# Shaping a minibinder for a Streptomyces anti-sigma factor antagonist

The target is an anti-sigma factor antagonist from Streptomyces, a type of protein that helps regulate bacterial transcription.

Target sequence: MGVYEPAFSLRERVVRGAVVVELTGEIDILAEQRLAPLLEALAGRSREVLVIDLRHVTFIDASGVRLLLRARDRVVRGGGRLRVVRGGATVAKVIRIAGVEPAFTWLDGFPAALGGVPA

Starting binder, 65 residues: MKKRPKYLRFAVKLEKGDEIGWLPSRVRVEKDVSEDTIKAIKEYIKDILIEFGFKKDNIKVFVVE

Computed backbone of the complex, before any changes:
Amino acid sequence: MGVYEPAFSLRERVVRGAVVVELTGEIDILAEQRLAPLLEALAGRSREVLVIDLRHVTFIDASGVRLLLRARDRVVRGGGRLRVVRGGATVAKVIRIAGVEPAFTWLDGFPAALGGVPA
Amino acid sequence: MKKRPKYLRFAVKLEKGDEIGWLPSRVRVEKDVSEDTIKAIKEYIKDILIEFGFKKDNIKVFVVE
Repeated sequence: MGVYEPAFSLRERVVRGAVVVELTGEIDILAEQRLAPLLEALAGRSREVLVIDLRHVTFIDASGVRLLLRARDRVVRGGGRLRVVRGGATVAKVIRIAGVEPAFTWLDGFPAALGGVPA
Repeated sequence: MKKRPKYLRFAVKLEKGDEIGWLPSRVRVEKDVSEDTIKAIKEYIKDILIEFGFKKDNIKVFVVE
């Protein structure tokens, strides 16, 4: 019974044809390795828009940022687009210092175009 | 005796022109790791940042204990 609570998680849902991925917790090297196959599969099924929601992310590093970039690349290969809901200030700072902020299309909250799914 | 996750923590120094930035990095581990593993993780982090467009000479990775 010595199982720790997960330090990170991924929840998916589909809203009006967009796959919405909510990331939670600490998106570090381990999280990248564990979540990459899941996110690759979800990005491969996204024909128009994949949304990644960072609002519940408490830590991210370069490996977590690469997870986002790899998802974007996969969606674009399929003809779709990635949208990213901004996280907190700490997450935003990491992405800015990593120099990849312009690589993403940012949403400043959950987009109303997705039917107002509650947070 | 609570059981807490263990982390290897790294500080990443990035240079671009005259600007210097610092990023954290870490990996959750279950036990102590070898020096060879630490070196491999440092290279893993550097390779990611090279993918982001930083030059290798402008990336320094330090272990934070």

The target's site combines a largely nonpolar helical surface, including Ala62, Val65, Leu69 and Ala98, with the basic Arg66 and Arg70. Its loops supply the aromatic Tyr4 and Phe59 and the acidic Glu26, Asp28 and Asp61.

Each design adds a mutation to the incumbent, the best design so far. All structures and changes in binding come from computation, not measurement.

## Helix 1 and strand 2

Ile48, in the binder's helix 1, rests against the target's Ala62, Ser63 and Arg66. What does I48L do?

It is predicted to weaken binding greatly and is dropped. Leucine touches the same residues, so the contacts do not explain the loss. Isoleucine's branching may simply fit better.

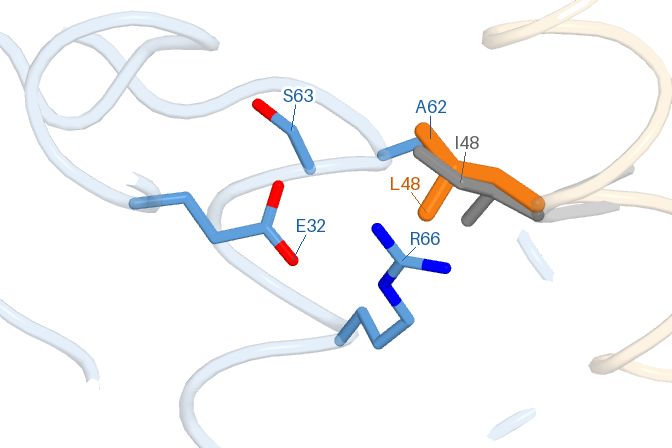
I48L beside target Glu32, Ala62, Ser63 and Arg66, with the old side chain gray, the new one orange and target residues blue. Dashes in these pictures mark polar contacts in a single prediction; a bond that most other predictions lack is treated as absent in the text.

Binder Pro24, in strand 2, lies against target Phe59. How does P24F fare?

The design is far inferior by the score and is discarded. Phenylalanine only grazes target Phe59 and Asp61, and binder Arg26 loses its backbone hydrogen bond to Asp61. Compact, rigid proline probably helps position the strand.

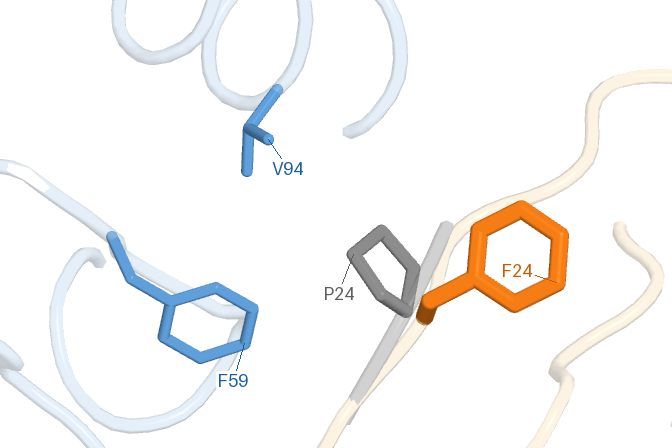
P24F with target Phe59 and Val94.

Further along that strand, binder Arg28 brushes target Tyr4, Glu5, Ala7, Asp28 and Leu30. What comes of R28L?

The mutation is predicted to be neutral, so the incumbent stays. Leucine settles against target Leu30, while binder Ile45 loses contact with target Ile29, perhaps cancelling the gain.

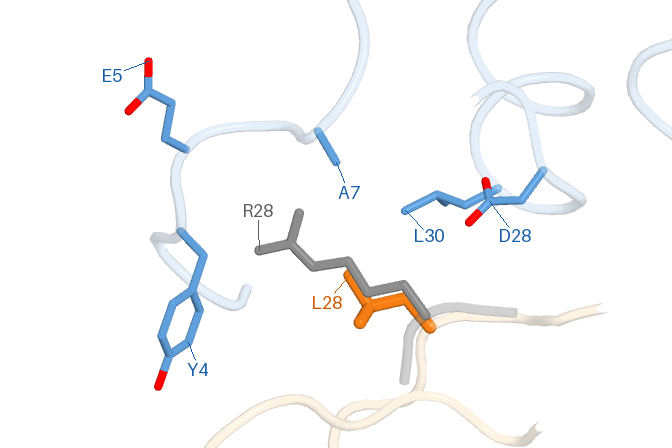
R28L with target Tyr4, Glu5, Ala7, Asp28 and Leu30.

What if I48H replaces the binder isoleucine that meets target Ala62, Ser63 and Arg66?

This is predicted to be strongly deleterious, and isoleucine remains. Histidine keeps those neighbors and hydrogen-bonds to target Glu32, but binder Tyr44 loses its bond to Arg66 and binder Leu49 leaves Ala62. As with leucine, the altered shape may suit this spot poorly.

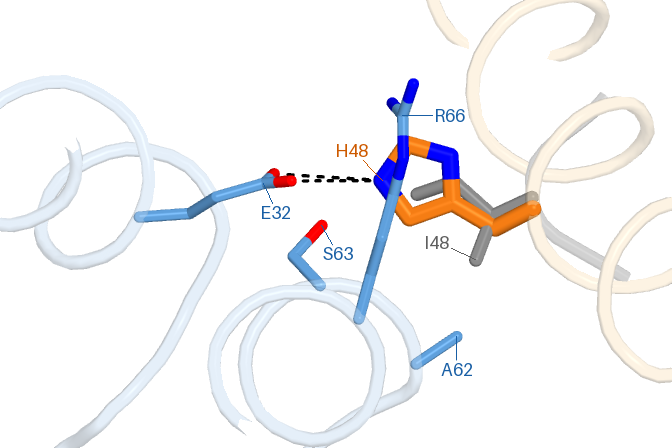
I48H with target Glu32, Ala62, Ser63 and Arg66.

Binder Ser25, in strand 2, touches and hydrogen-bonds to target Asp61. How does S25R compare?

It is far inferior by the score and is not kept. The variant cannot be placed reliably on the target, so its contacts are unknown. Arginine may be too bulky here despite its complementary charge.

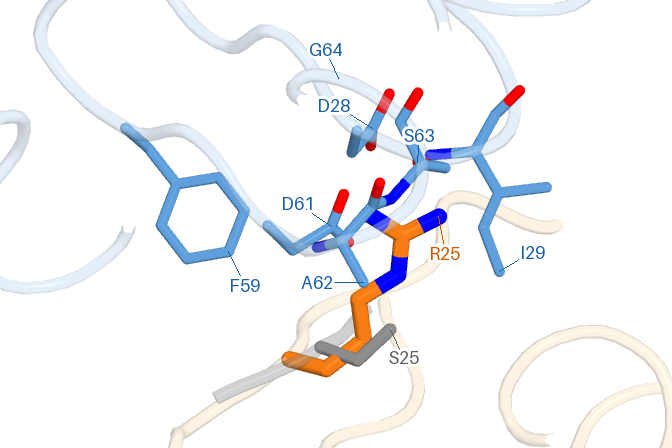
S25R laid onto the incumbent's pose, near target Asp28, Ile29, Phe59 and Asp61.

## The face of helix 1

Binder Tyr44 leans on target Ile29 and hydrogen-bonds to target Glu32 and Arg66. What follows from Y44L?

Binding is predicted to weaken, so tyrosine stays. Leucine scarcely reaches Ile29 and Arg66, and binder Ile45 also loses Ile29. The likely cause is a shorter side chain with no hydroxyl to form hydrogen bonds.

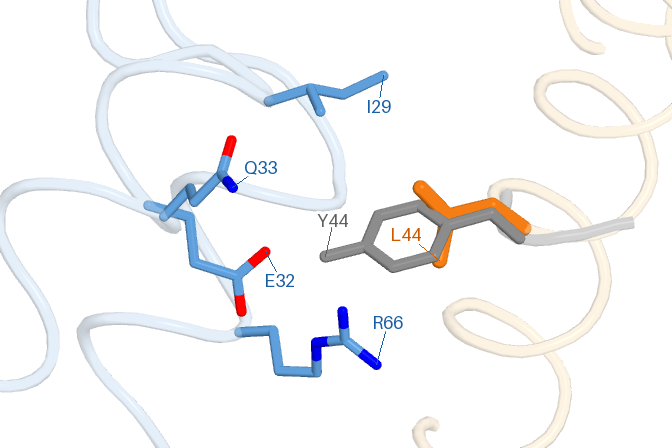
Y44L with target Ile29, Glu32, Gln33 and Arg66.

Binder Phe52 nestles among target Ala62, Val65, Arg66, Leu69, Ala98 and Val100. What is the effect of F52L?

It is predicted to be deleterious and is set aside. Leucine retains only Val65, Arg66 and Leu69, although binder Glu51 now packs against Arg66. The smaller side chain probably underfills this nonpolar patch.

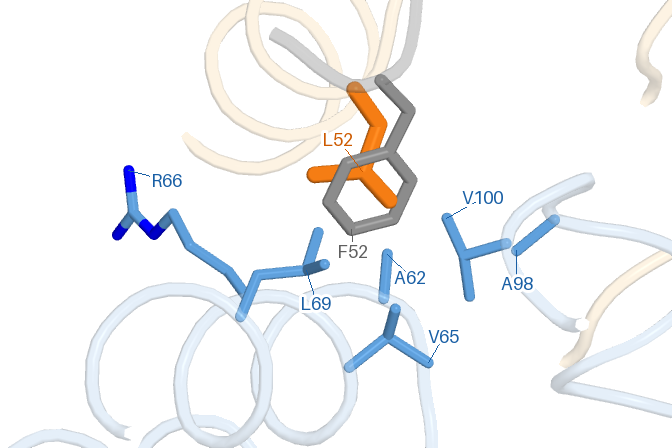
F52L with target Ala62, Val65, Arg66, Leu69, Ala98 and Val100.

One turn away, binder Leu49 contacts target Ala62. Where does L49Y leave the design?

The mutation is predicted to strengthen binding, and this design becomes the incumbent. Tyrosine also contacts Ala62, so no new partner accounts for the gain. Its broader ring may fill the space more fully.

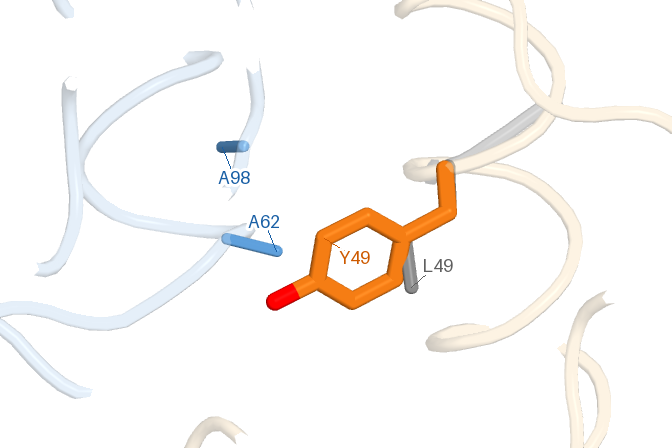
L49Y with target Ala62 and Ala98.

With Tyr49 in place, binder Tyr44 still meets target Ile29 and bonds to target Glu32 and Arg66. What about Y44H?

The design is inferior by the score and is not adopted. Histidine only skims Ile29 and Arg66. Binder Arg26 gains packing against target Glu26 and a salt bridge to target Asp28. However, strand 2 loses backbone hydrogen bonds to Asp28 and Ile29, and binder Ile45 parts from Ile29. Like leucine, histidine seems to lack tyrosine's reach.

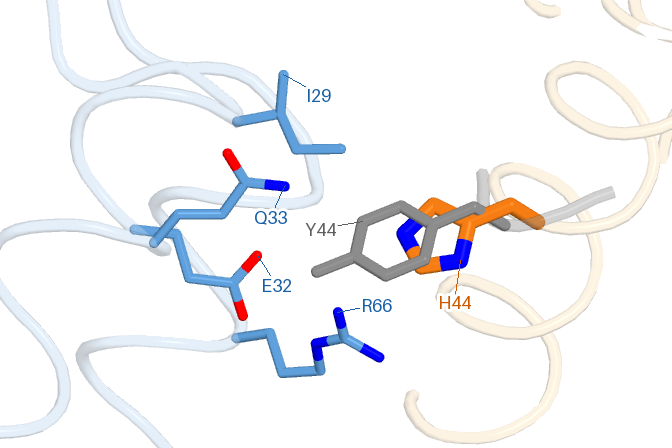
Y44H with target Ile29, Glu32, Gln33 and Arg66.

## Strand 2 and the nonpolar patch

In the incumbent, binder Arg28 touches target Ala7 and makes a backbone hydrogen bond to target Asp28. How does R28I turn out?

It is predicted to be beneficial and joins L49Y in the incumbent. Isoleucine lies against target Tyr4 and Leu30. Binder Lys2 gains contact with target Val3 and Glu5, and binder Lys3 pairs its backbone with that of Val3. Meanwhile, binder Tyr7 loses its hydrogen bond to target Glu26, and binder Ser25 releases target Asp61.

A nonpolar, strand-favoring residue plausibly suits this position. Leucine was neutral, but it was tried before L49Y, so the comparison is imperfect.

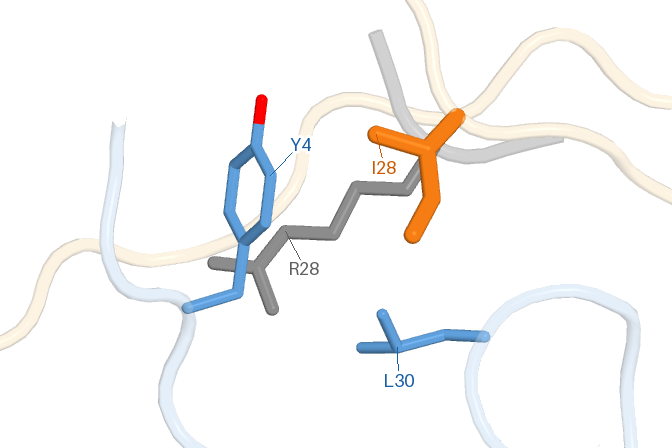
R28I with target Tyr4 and Leu30, the old binder laid onto the new pose.

Binder Gly21, in strand 2, hardly reaches target Ile97. What happens with G21N?

Weaker binding is predicted, and glycine is retained. Asparagine packs against Ile97, but binder Leu23 loses target Ala98, and binder Lys2 and Lys3 lose contacts with target Glu5. Adding a side chain may nudge the binder out of position.

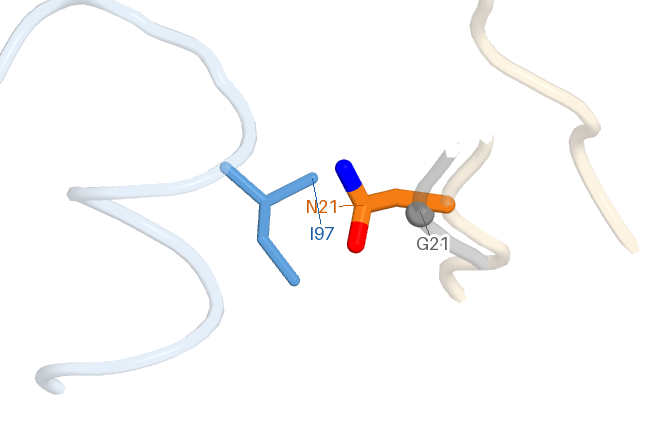
G21N with target Ile97.

Binder Phe52 still spans target Ala62, Val65, Arg66, Leu69, Ala98 and Val100. What does F52L do in this incumbent?

Here it is predicted to weaken binding sharply and is rejected. Leucine keeps just Val65 and Val100, and binder Tyr49 loses a contact with Ala98. Both attempts suggest that this patch needs the ring's breadth.

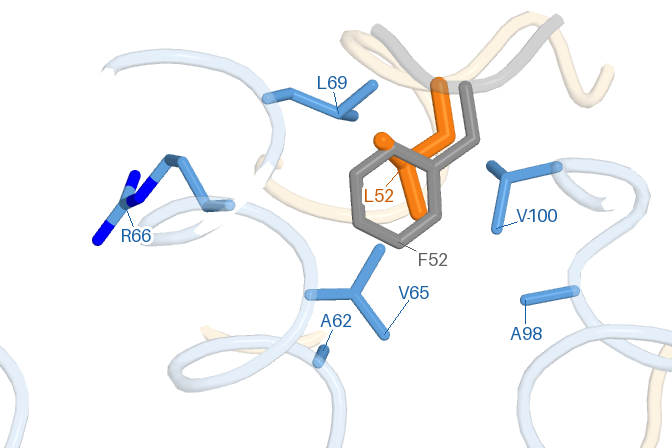
F52L in the updated binder, with target Ala62, Val65, Arg66, Leu69, Ala98 and Val100.

## Loops and charged positions

Binder Glu30, in a loop, hydrogen-bonds to target Tyr4. Does E30D matter?

It is predicted to be neutral, leaving the incumbent in place. Aspartate makes the same bond, so either length of acidic side chain appears adequate.

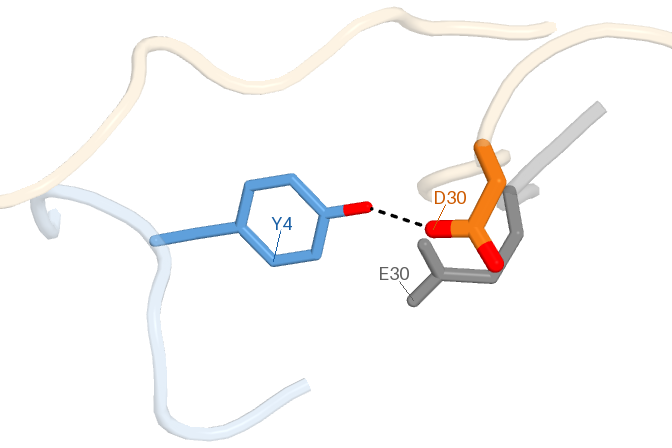
E30D with target Tyr4.

On strand 2, binder Arg26 forms salt bridges with target Glu26 and Asp28, lies along target Phe59 and has a backbone hydrogen bond to target Asp61. What does R26Q change?

The design is about level by the score, and arginine stays. Glutamine hydrogen-bonds to Glu26 and Asp28 and preserves the Phe59 and Asp61 contacts. Binder Tyr7 and Ser25 regain their hydrogen bonds, while binder Lys2 and Lys3 give up contacts near the target's N-terminus. These exchanges may balance out.

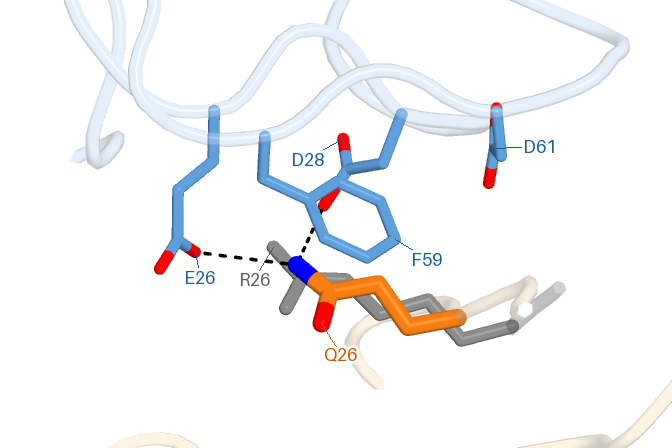
R26Q with target Glu26, Asp28, Phe59 and Asp61.

Binder Phe54, in a loop, sits against target Ala98. How does F54W perform?

Predicted binding is essentially unchanged, and the mutation is not kept. Tryptophan holds that contact and hydrogen-bonds to the Ala98 backbone, while binder Leu14 reaches target Ile97. Why these additions bring no clear benefit is not evident.

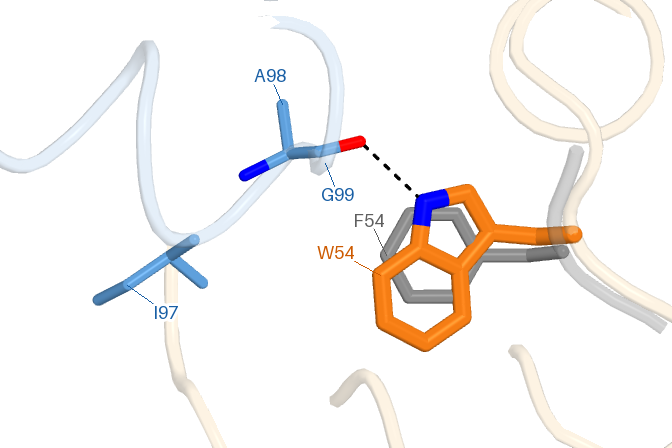
F54W with target Ile97, Ala98 and Gly99.

Binder Lys16, in strand 1, makes glancing contact with target Gly99. What results from K16R?

This is predicted to be neutral, so lysine remains. Arginine hydrogen-bonds to the backbone of target Arg96 and Ile97, but binder Tyr49 loses target Ala98, possibly offsetting the new bonds.

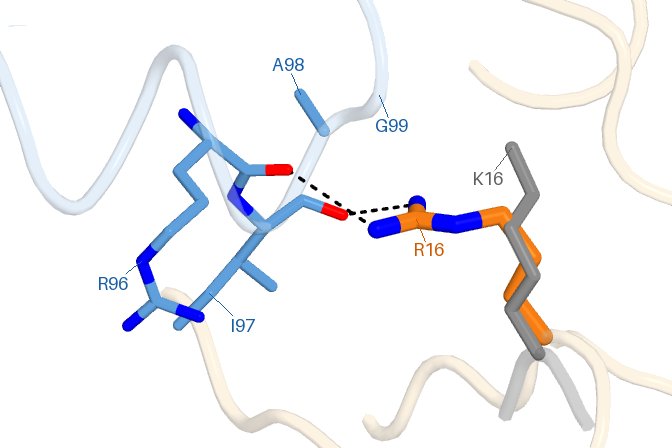
K16R with target Arg96, Ile97, Ala98 and Gly99.

Binder Glu51, in helix 1, forms a salt bridge with target Arg70. How does E51L compare?

By the score it roughly ties the incumbent, which stands. Leucine trades the bridge for packing against target Arg66, a contact that binder Tyr44 also gains and binder Phe52 loses. Nonpolar contact may compensate for the missing charge pair.

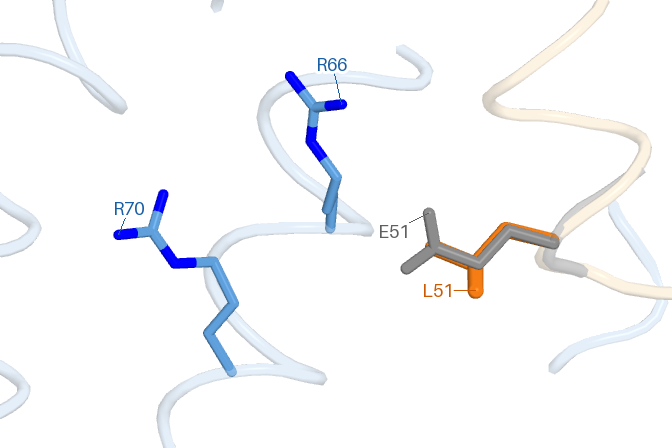
E51L with target Arg66 and Arg70.

## The whole interface

The best design carries L49Y and R28I. It is predicted to bind more strongly than the starting design, and its interface is modelled with confidence.

Final sequence: MKKRPKYLRFAVKLEKGDEIGWLPSRVIVEKDVSEDTIKAIKEYIKDIYIEFGFKKDNIKVFVVE

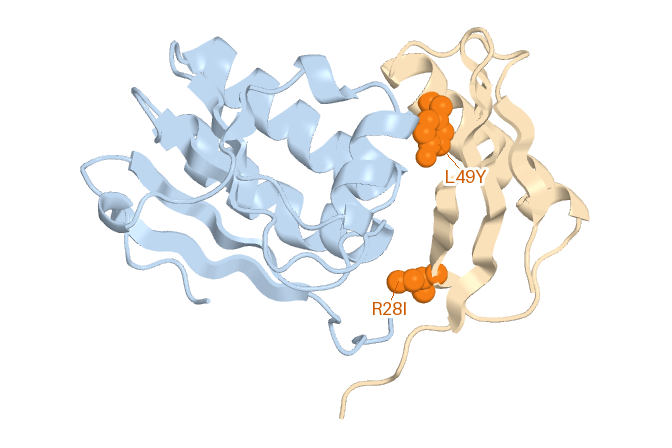
The final complex, with the target pale blue, the binder pale orange and the L49Y and R28I side chains as orange spheres.

What does this target want from a binder? The predictions favor closely fitted side chains on helix 1: Ile48 against target Ala62 and Arg66, Tyr49 over target Ala62 and Ala98, and the Phe52 ring across the nonpolar patch. Binder Tyr44 adds a long aromatic side chain whose hydroxyl reaches Arg66.

Along the binder's strand 2, they favor compact residues at 21, 24 and 25, and isoleucine at 28 against target Tyr4 and Leu30. Position 26 accepts arginine or glutamine facing the target's acidic loops. Binder Leu23, never varied, covers target Val94, Ile97 and Ala98. Binder positions 16, 30, 51 and 54 tolerate the substitutions tried.

The predictions disfavor leucine or histidine at binder positions 44 and 48, leucine at 52, and the bulkier residues tried at 21, 24 and 25. An extra hydrogen bond alone is no assurance of stronger predicted binding, particularly when neighboring contacts are lost.